Q: A leucine in a target loop sits among aromatic and aliphatic side chains of this antibody Fv. What surrounds it, given these sequences?

The target, excinuclease ABC subunit C from the PVC group: MKNGKFFYIYILQSELDASRFYIGLTDDLRRRMRNHNAGRVLHTAKWRPWRLKTYIAFSDRVRAVKFERYLKSASGRAFLKKRL

The starting antibody: VH: QVQLVQSGAEVKKPGASVKVSCKAFGYTFTDYYMHWVRQAPGQGLEWVGWIDTDDGKTNYAQKFQGRVTMTRDTSISTAYMELSRLRSDDTAVYYCARISGDNYKLDIWGQGTMVTVSS VL: DIQMTQSPSSVSASVGDRVTIACRASESVDFQLNWYQQRPGKAPQLLIYAAYDLQSGVPSRFSGSGSGTDFTLTINSLQPEDFATYYCQQGENINYTFGGGTKLEIK

A: That is target Leu42, numbering each chain sequentially. Heavy-chain Tyr33, Trp50, Ile99 and Tyr104 and light-chain Ile94 enclose it, while antibody acids pair with target Arg31, Arg32, Lys46, Arg69 and Lys72. All structures and binding changes here are computed, with no measurement to confirm them.

Q: What does the first step, heavy-chain D52S/light-chain D30G, do?

A: Predicted binding is unchanged, so the parent sequence stays. The aspartates form salt bridges with target Lys46 and Arg31, respectively. Those bridges may be dispensable, though the variant's pose is uncertain.

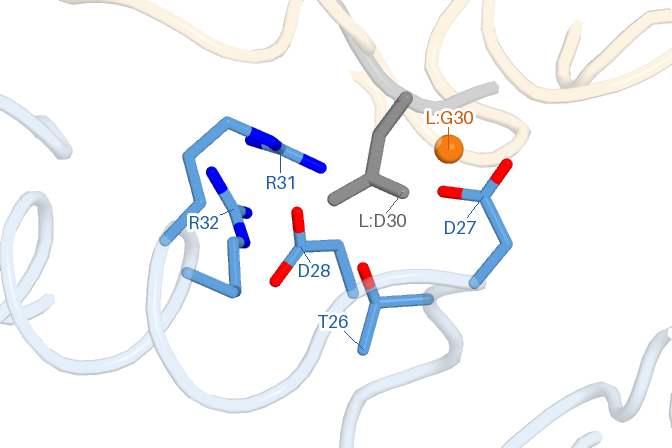
Light-chain D30G near target Thr26 and Arg31, with the old side chain gray, the new residue orange and target residues blue. Dashes in these pictures mark polar contacts in a single prediction; some don't hold up in repeat predictions, and the text doesn't count them.

Q: And light-chain D30Y/E92Q?

A: It ranks lower. Both acids pair with target Arg31, and light-chain Glu92 also reaches target Arg32 and Asn35. Losing both charges may matter, but the replacements cannot be placed reliably.

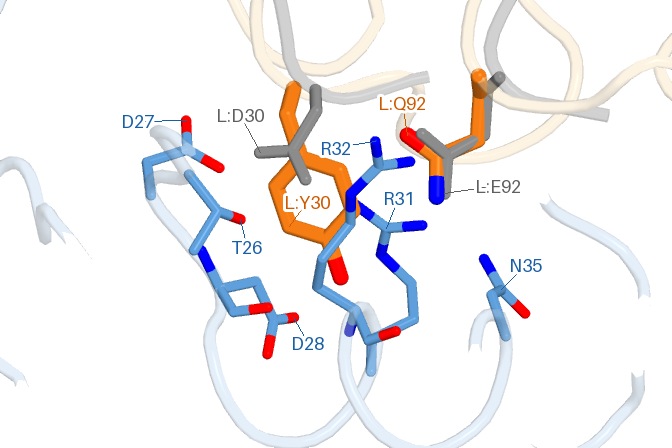
Light-chain D30Y/E92Q overlaid on the parent pose, near target Arg31, Arg32 and Asn35.

Q: What about heavy-chain I99M/light-chain D30L?

A: Predicted binding is reduced. The branched isoleucine rests against target Leu42, and the aspartate hydrogen-bonds to target Thr26, which a leucine side chain cannot do. Without a dependable structure, either mutation could be responsible.

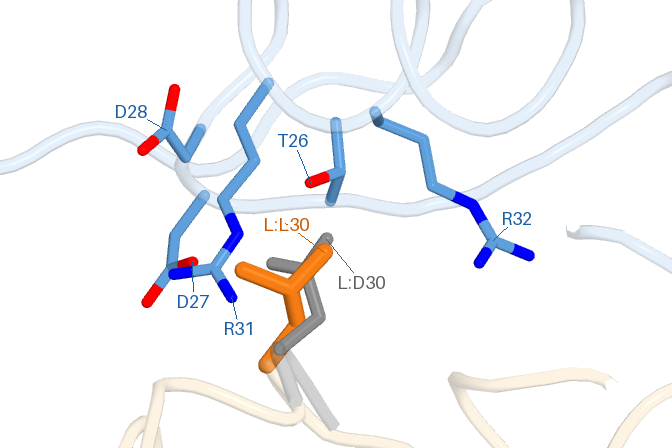
Light-chain D30L near target Thr26 and Arg31.

Q: How does heavy-chain D52G/Y104R fare?

A: It is a predicted loss. It removes a bridge to target Lys46 and a CDR-H3 ring lying against target Val41, Leu42 and His43. Arginine may suit this basic surface poorly, although its placement is unresolved.

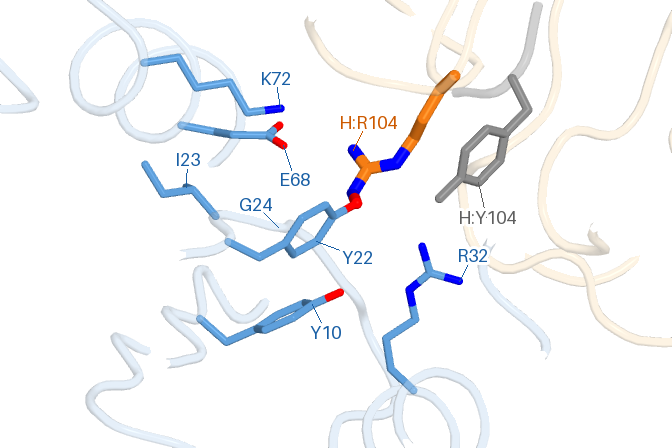
Heavy-chain Y104R near target Tyr22, Glu68 and Lys72.

Q: What comes of light-chain D53N/E92Y?

A: Predicted binding is improved, and this becomes the parent sequence. In CDR-L2, asparagine replaces a salt bridge to target Arg69 with a hydrogen bond. In CDR-L3, tyrosine gives up the bridges to target Arg31 and Arg32 but lies against both, hydrogen-bonding to target Arg31 and Asn35. Neutral polar partners apparently suit these arginines, though neither mutation is tested alone.

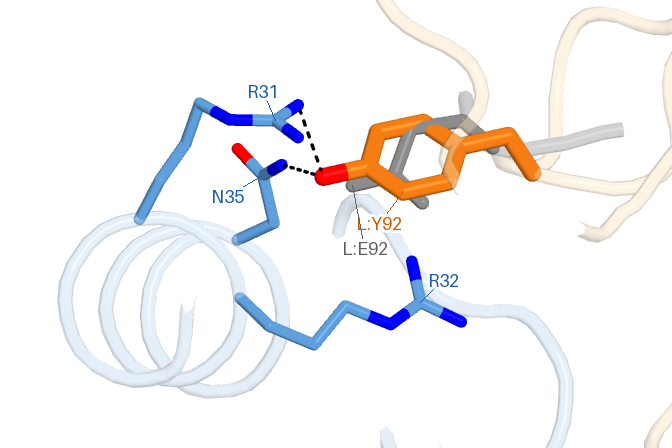
Light-chain E92Y with target Arg31, Arg32 and Asn35.

Q: And heavy-chain D102E/light-chain I94A?

A: That ranks lower. The aspartate touches target Tyr22 and pairs with target Lys72, while the isoleucine covers target Arg40 and Leu42. Alanine probably sacrifices packing, but there is no trustworthy pose to show it.

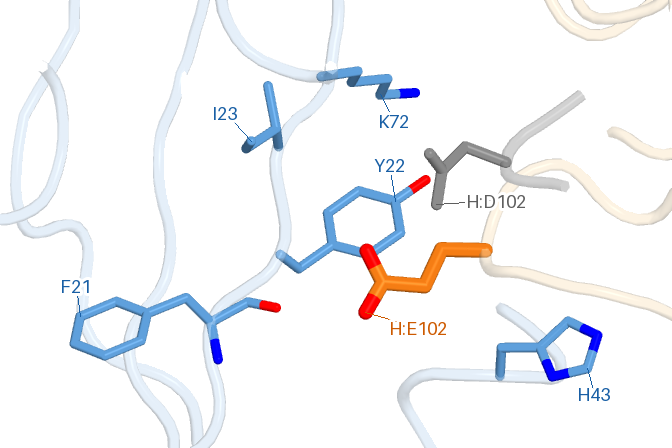
Heavy-chain D102E near target Tyr22 and Lys72.

Q: What does heavy-chain D55E/light-chain D30M do?

A: It is predicted to weaken binding. Glutamate lengthens a partner of target Lys46, and methionine removes the carboxylate bonded to target Thr26. The new geometry is too uncertain to separate their effects.

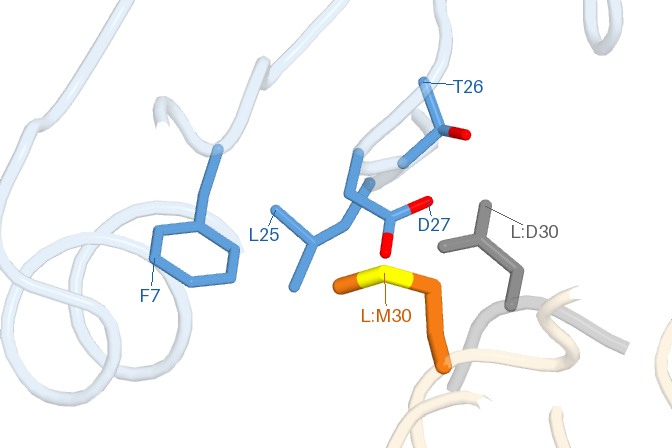
Light-chain D30M near target Thr26 and Asp27.

Q: How about heavy-chain K57R/Y104H?

A: This predicted gain is carried forward. The arginine only grazes target Lys46, where the lysine has no stable contact. Histidine gives up tyrosine's packing with target Val41 and Leu42, keeps target His43 and hydrogen-bonds to target Tyr22. Heavy-chain Ile99 and Ser100 also engage target His43, while heavy-chain Asp102 trades its bridge to target Lys72 for a backbone hydrogen bond. The smaller polar ring may let CDR-H3 resettle.

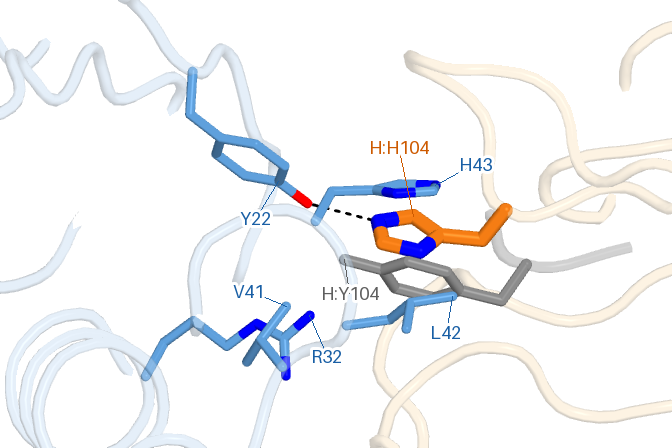
Heavy-chain Y104H with target Tyr22, Leu42 and His43.

Q: What follows from heavy-chain D55E/H104F?

A: A large predicted loss. Phenylalanine cannot make histidine's hydrogen bond to target Tyr22, and glutamate may fit target Lys46 less well than aspartate. Both are inferences, since the variant has no reliable pose.

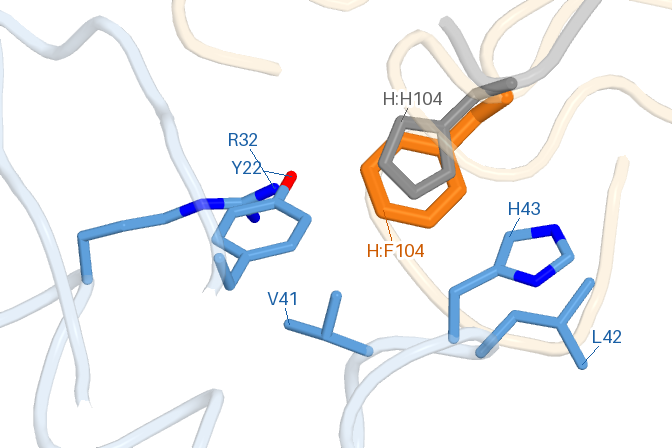
Heavy-chain H104F near target Tyr22 and His43.

Q: And heavy-chain D55S/light-chain D30E?

A: Predicted binding is reduced. Serine loses the bridge to target Lys46. Glutamate keeps the bond to target Thr26 and gains a bridge to target Arg31, but remains near the like-charged target Asp27. The new pairing apparently does not compensate.

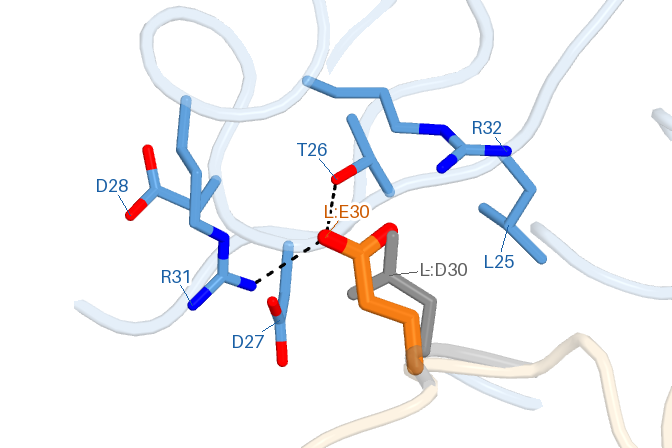
Light-chain D30E with target Thr26, Asp27 and Arg31.

Q: Where does heavy-chain D102E/H104F rank?

A: Lower than the parent sequence. Glutamate keeps aspartate's bridge to target Arg77 but not its backbone bond to target Lys72. Phenylalanine contacts target Val41 and His43 without bonding to target Tyr22, and heavy-chain Ile99 and Ser100 release target His43. Added packing elsewhere seems a poor substitute.

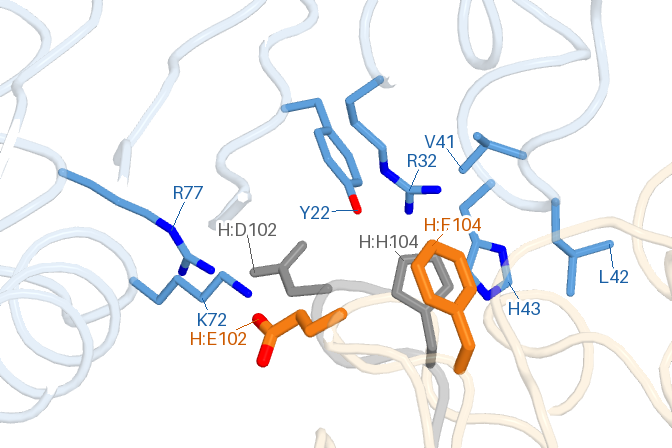
Heavy-chain D102E/H104F with target Tyr22, His43, Lys72 and Arg77.

Q: What about heavy-chain Y33T/W50H?

A: Predicted binding is unchanged, and the pair is not kept. Both original rings lean on target Leu42. Histidine preserves that contact while threonine hardly reaches, suggesting some tolerance for smaller side chains.

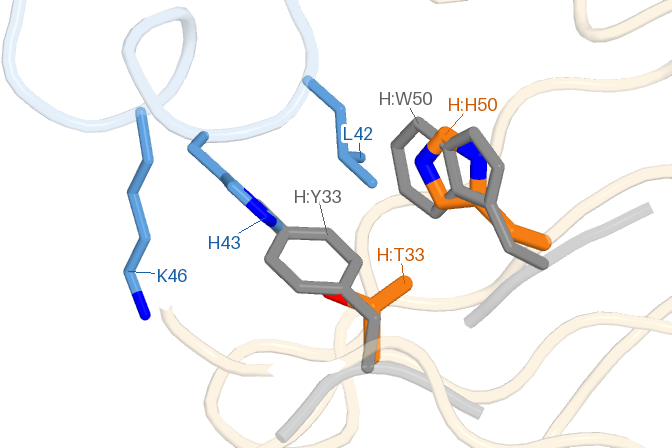
Heavy-chain Y33T/W50H around target Leu42.

Q: And heavy-chain H35M/D54Y?

A: It ranks lower. Methionine loses a faint contact with target Leu42. Tyrosine removes one bridge to target Lys46, and the bridge from heavy-chain Asp55 disappears too. Disrupting this acidic CDR-H2 cluster is a plausible cause.

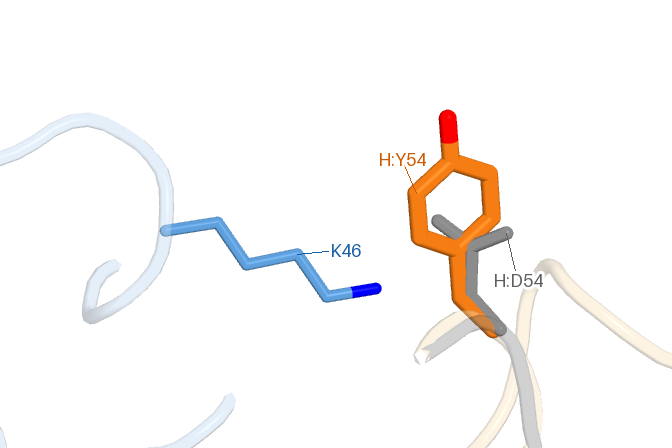
Heavy-chain D54Y near target Lys46, with the parent overlaid on the new pose.

Q: What does light-chain F31D/Y52L change?

A: It ranks about level, so the parent sequence stays. Of phenylalanine's contacts with target Phe7, Leu25 and Arg61, aspartate keeps only the leucine, and it approaches acidic target Glu68. The new leucine retains tyrosine's packing with target Arg61 and Val65 without its hydrogen bond. Fresh contacts from light-chain Gly66 and Ser67 to target Arg61 may offset this.

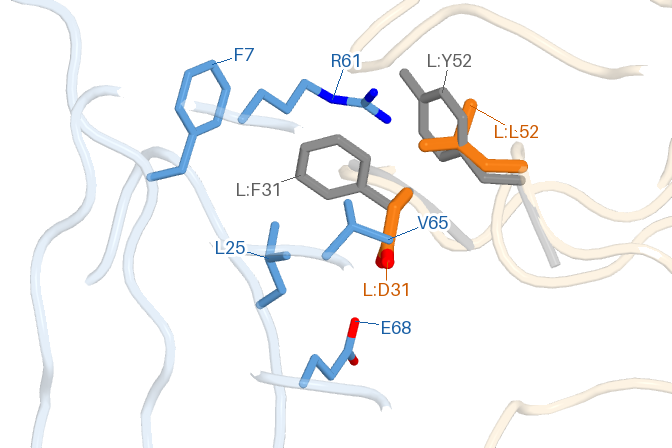
Light-chain F31D/Y52L with target Leu25, Arg61, Val65 and Glu68.

Q: How does heavy-chain G101T/D102T fare?

A: It is predicted to strengthen binding greatly and becomes the parent sequence. Heavy-chain Thr101 only brushes target His43, and heavy-chain Asn103 takes over glycine's backbone bond there. Heavy-chain Thr102 keeps the backbone bond to target Lys72 but loses the bridge to target Arg77. These contacts do not explain so large a gain; branched threonines might steady the loop.

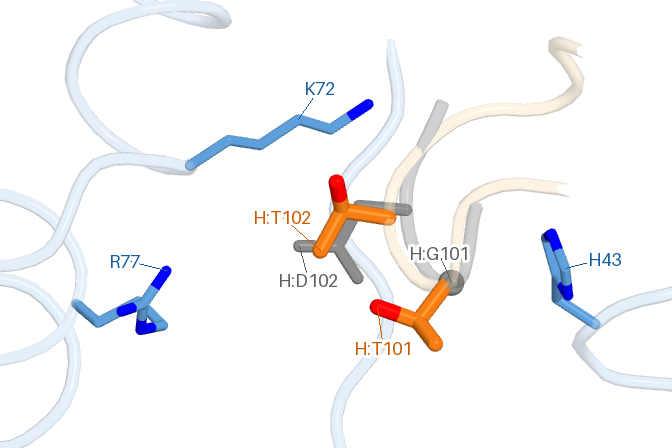
Heavy-chain G101T/D102T with target His43, Lys72 and Arg77.

Q: And heavy-chain Y33F/light-chain I94K?

A: Predicted binding is reduced. Both positions still touch target Leu42, and lysine keeps the contacts with target Arg40 while adding a bond to the backbone of target Gly39. The contacts show no clear cause, though positive charge beside an arginine may be costly.

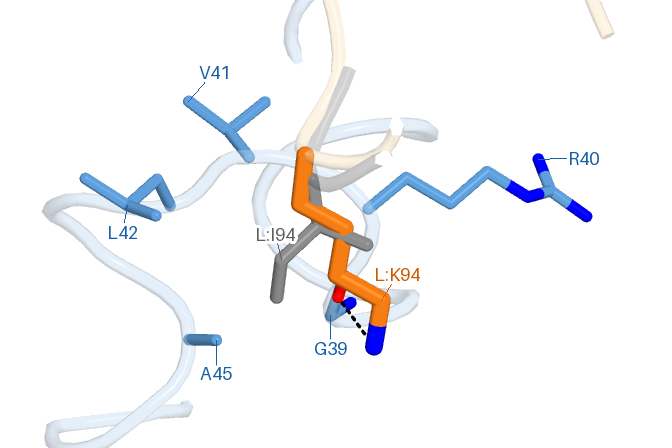
Light-chain I94K with target Gly39, Arg40 and Leu42.

Q: What about heavy-chain S100L/T101S?

A: It ranks far lower. Heavy-chain positions 100 and 103 both lose backbone bonds to target His43, although the new serine makes one. Leucine's bulk or the loss of threonine's branch may reshape the loop.

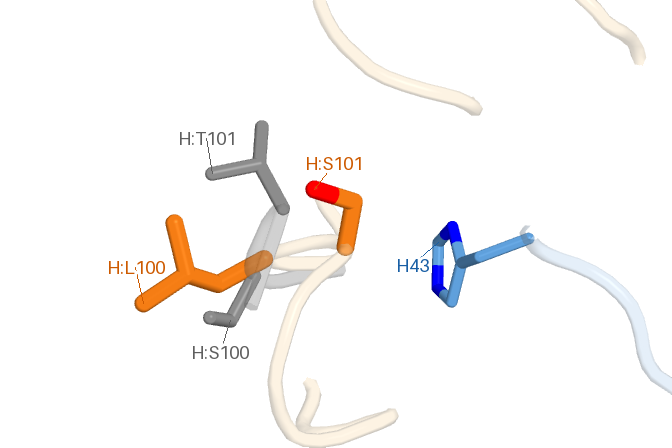
Heavy-chain S100L/T101S beside target His43.

Q: Which design ranks highest overall?

A: The one with heavy-chain K57R/G101T/D102T/Y104H and light-chain D53N/E92Y. It ranks far above the start, and its predicted interface is moderately confident.

Its sequence: VH: QVQLVQSGAEVKKPGASVKVSCKAFGYTFTDYYMHWVRQAPGQGLEWVGWIDTDDGRTNYAQKFQGRVTMTRDTSISTAYMELSRLRSDDTAVYYCARISTTNHKLDIWGQGTMVTVSS VL: DIQMTQSPSSVSASVGDRVTIACRASESVDFQLNWYQQRPGKAPQLLIYAAYNLQSGVPSRFSGSGSGTDFTLTINSLQPEDFATYYCQQGYNINYTFGGGTKLEIK

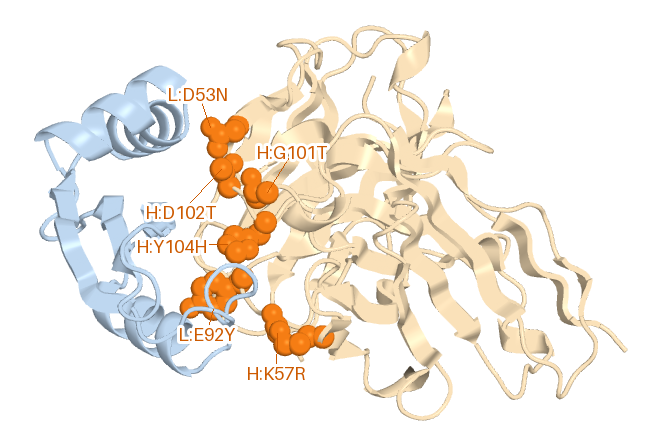
The final complex, with the target pale blue, the antibody pale orange and mutated side chains as orange spheres.

Q: What does this target want from a binder?

A: The predictions favor a CDR-H3 of modest-sized polar residues, heavy-chain Ser100, Thr101, Thr102, Asn103 and His104, offering hydrogen bonds to target Tyr22, His43 and Lys72. They favor nonpolar cover for target Leu42, including heavy-chain Ile99 and light-chain Ile94, and heavy-chain Asp54 and Asp55 facing target Lys46. Neutral light-chain Asn53 and Tyr92 suit the target's arginines. Heavy-chain positions 33 and 50 and light-chain positions 31 and 52 appear more tolerant.

They disfavor variants with phenylalanine or arginine at heavy-chain 104, leucine at heavy-chain 100, glutamate at heavy-chain 102, replacements at heavy-chain 54 or 55, larger residues at light-chain 30, and alanine or lysine at light-chain 94. Every step pairs two mutations, so each single-position preference remains an inference.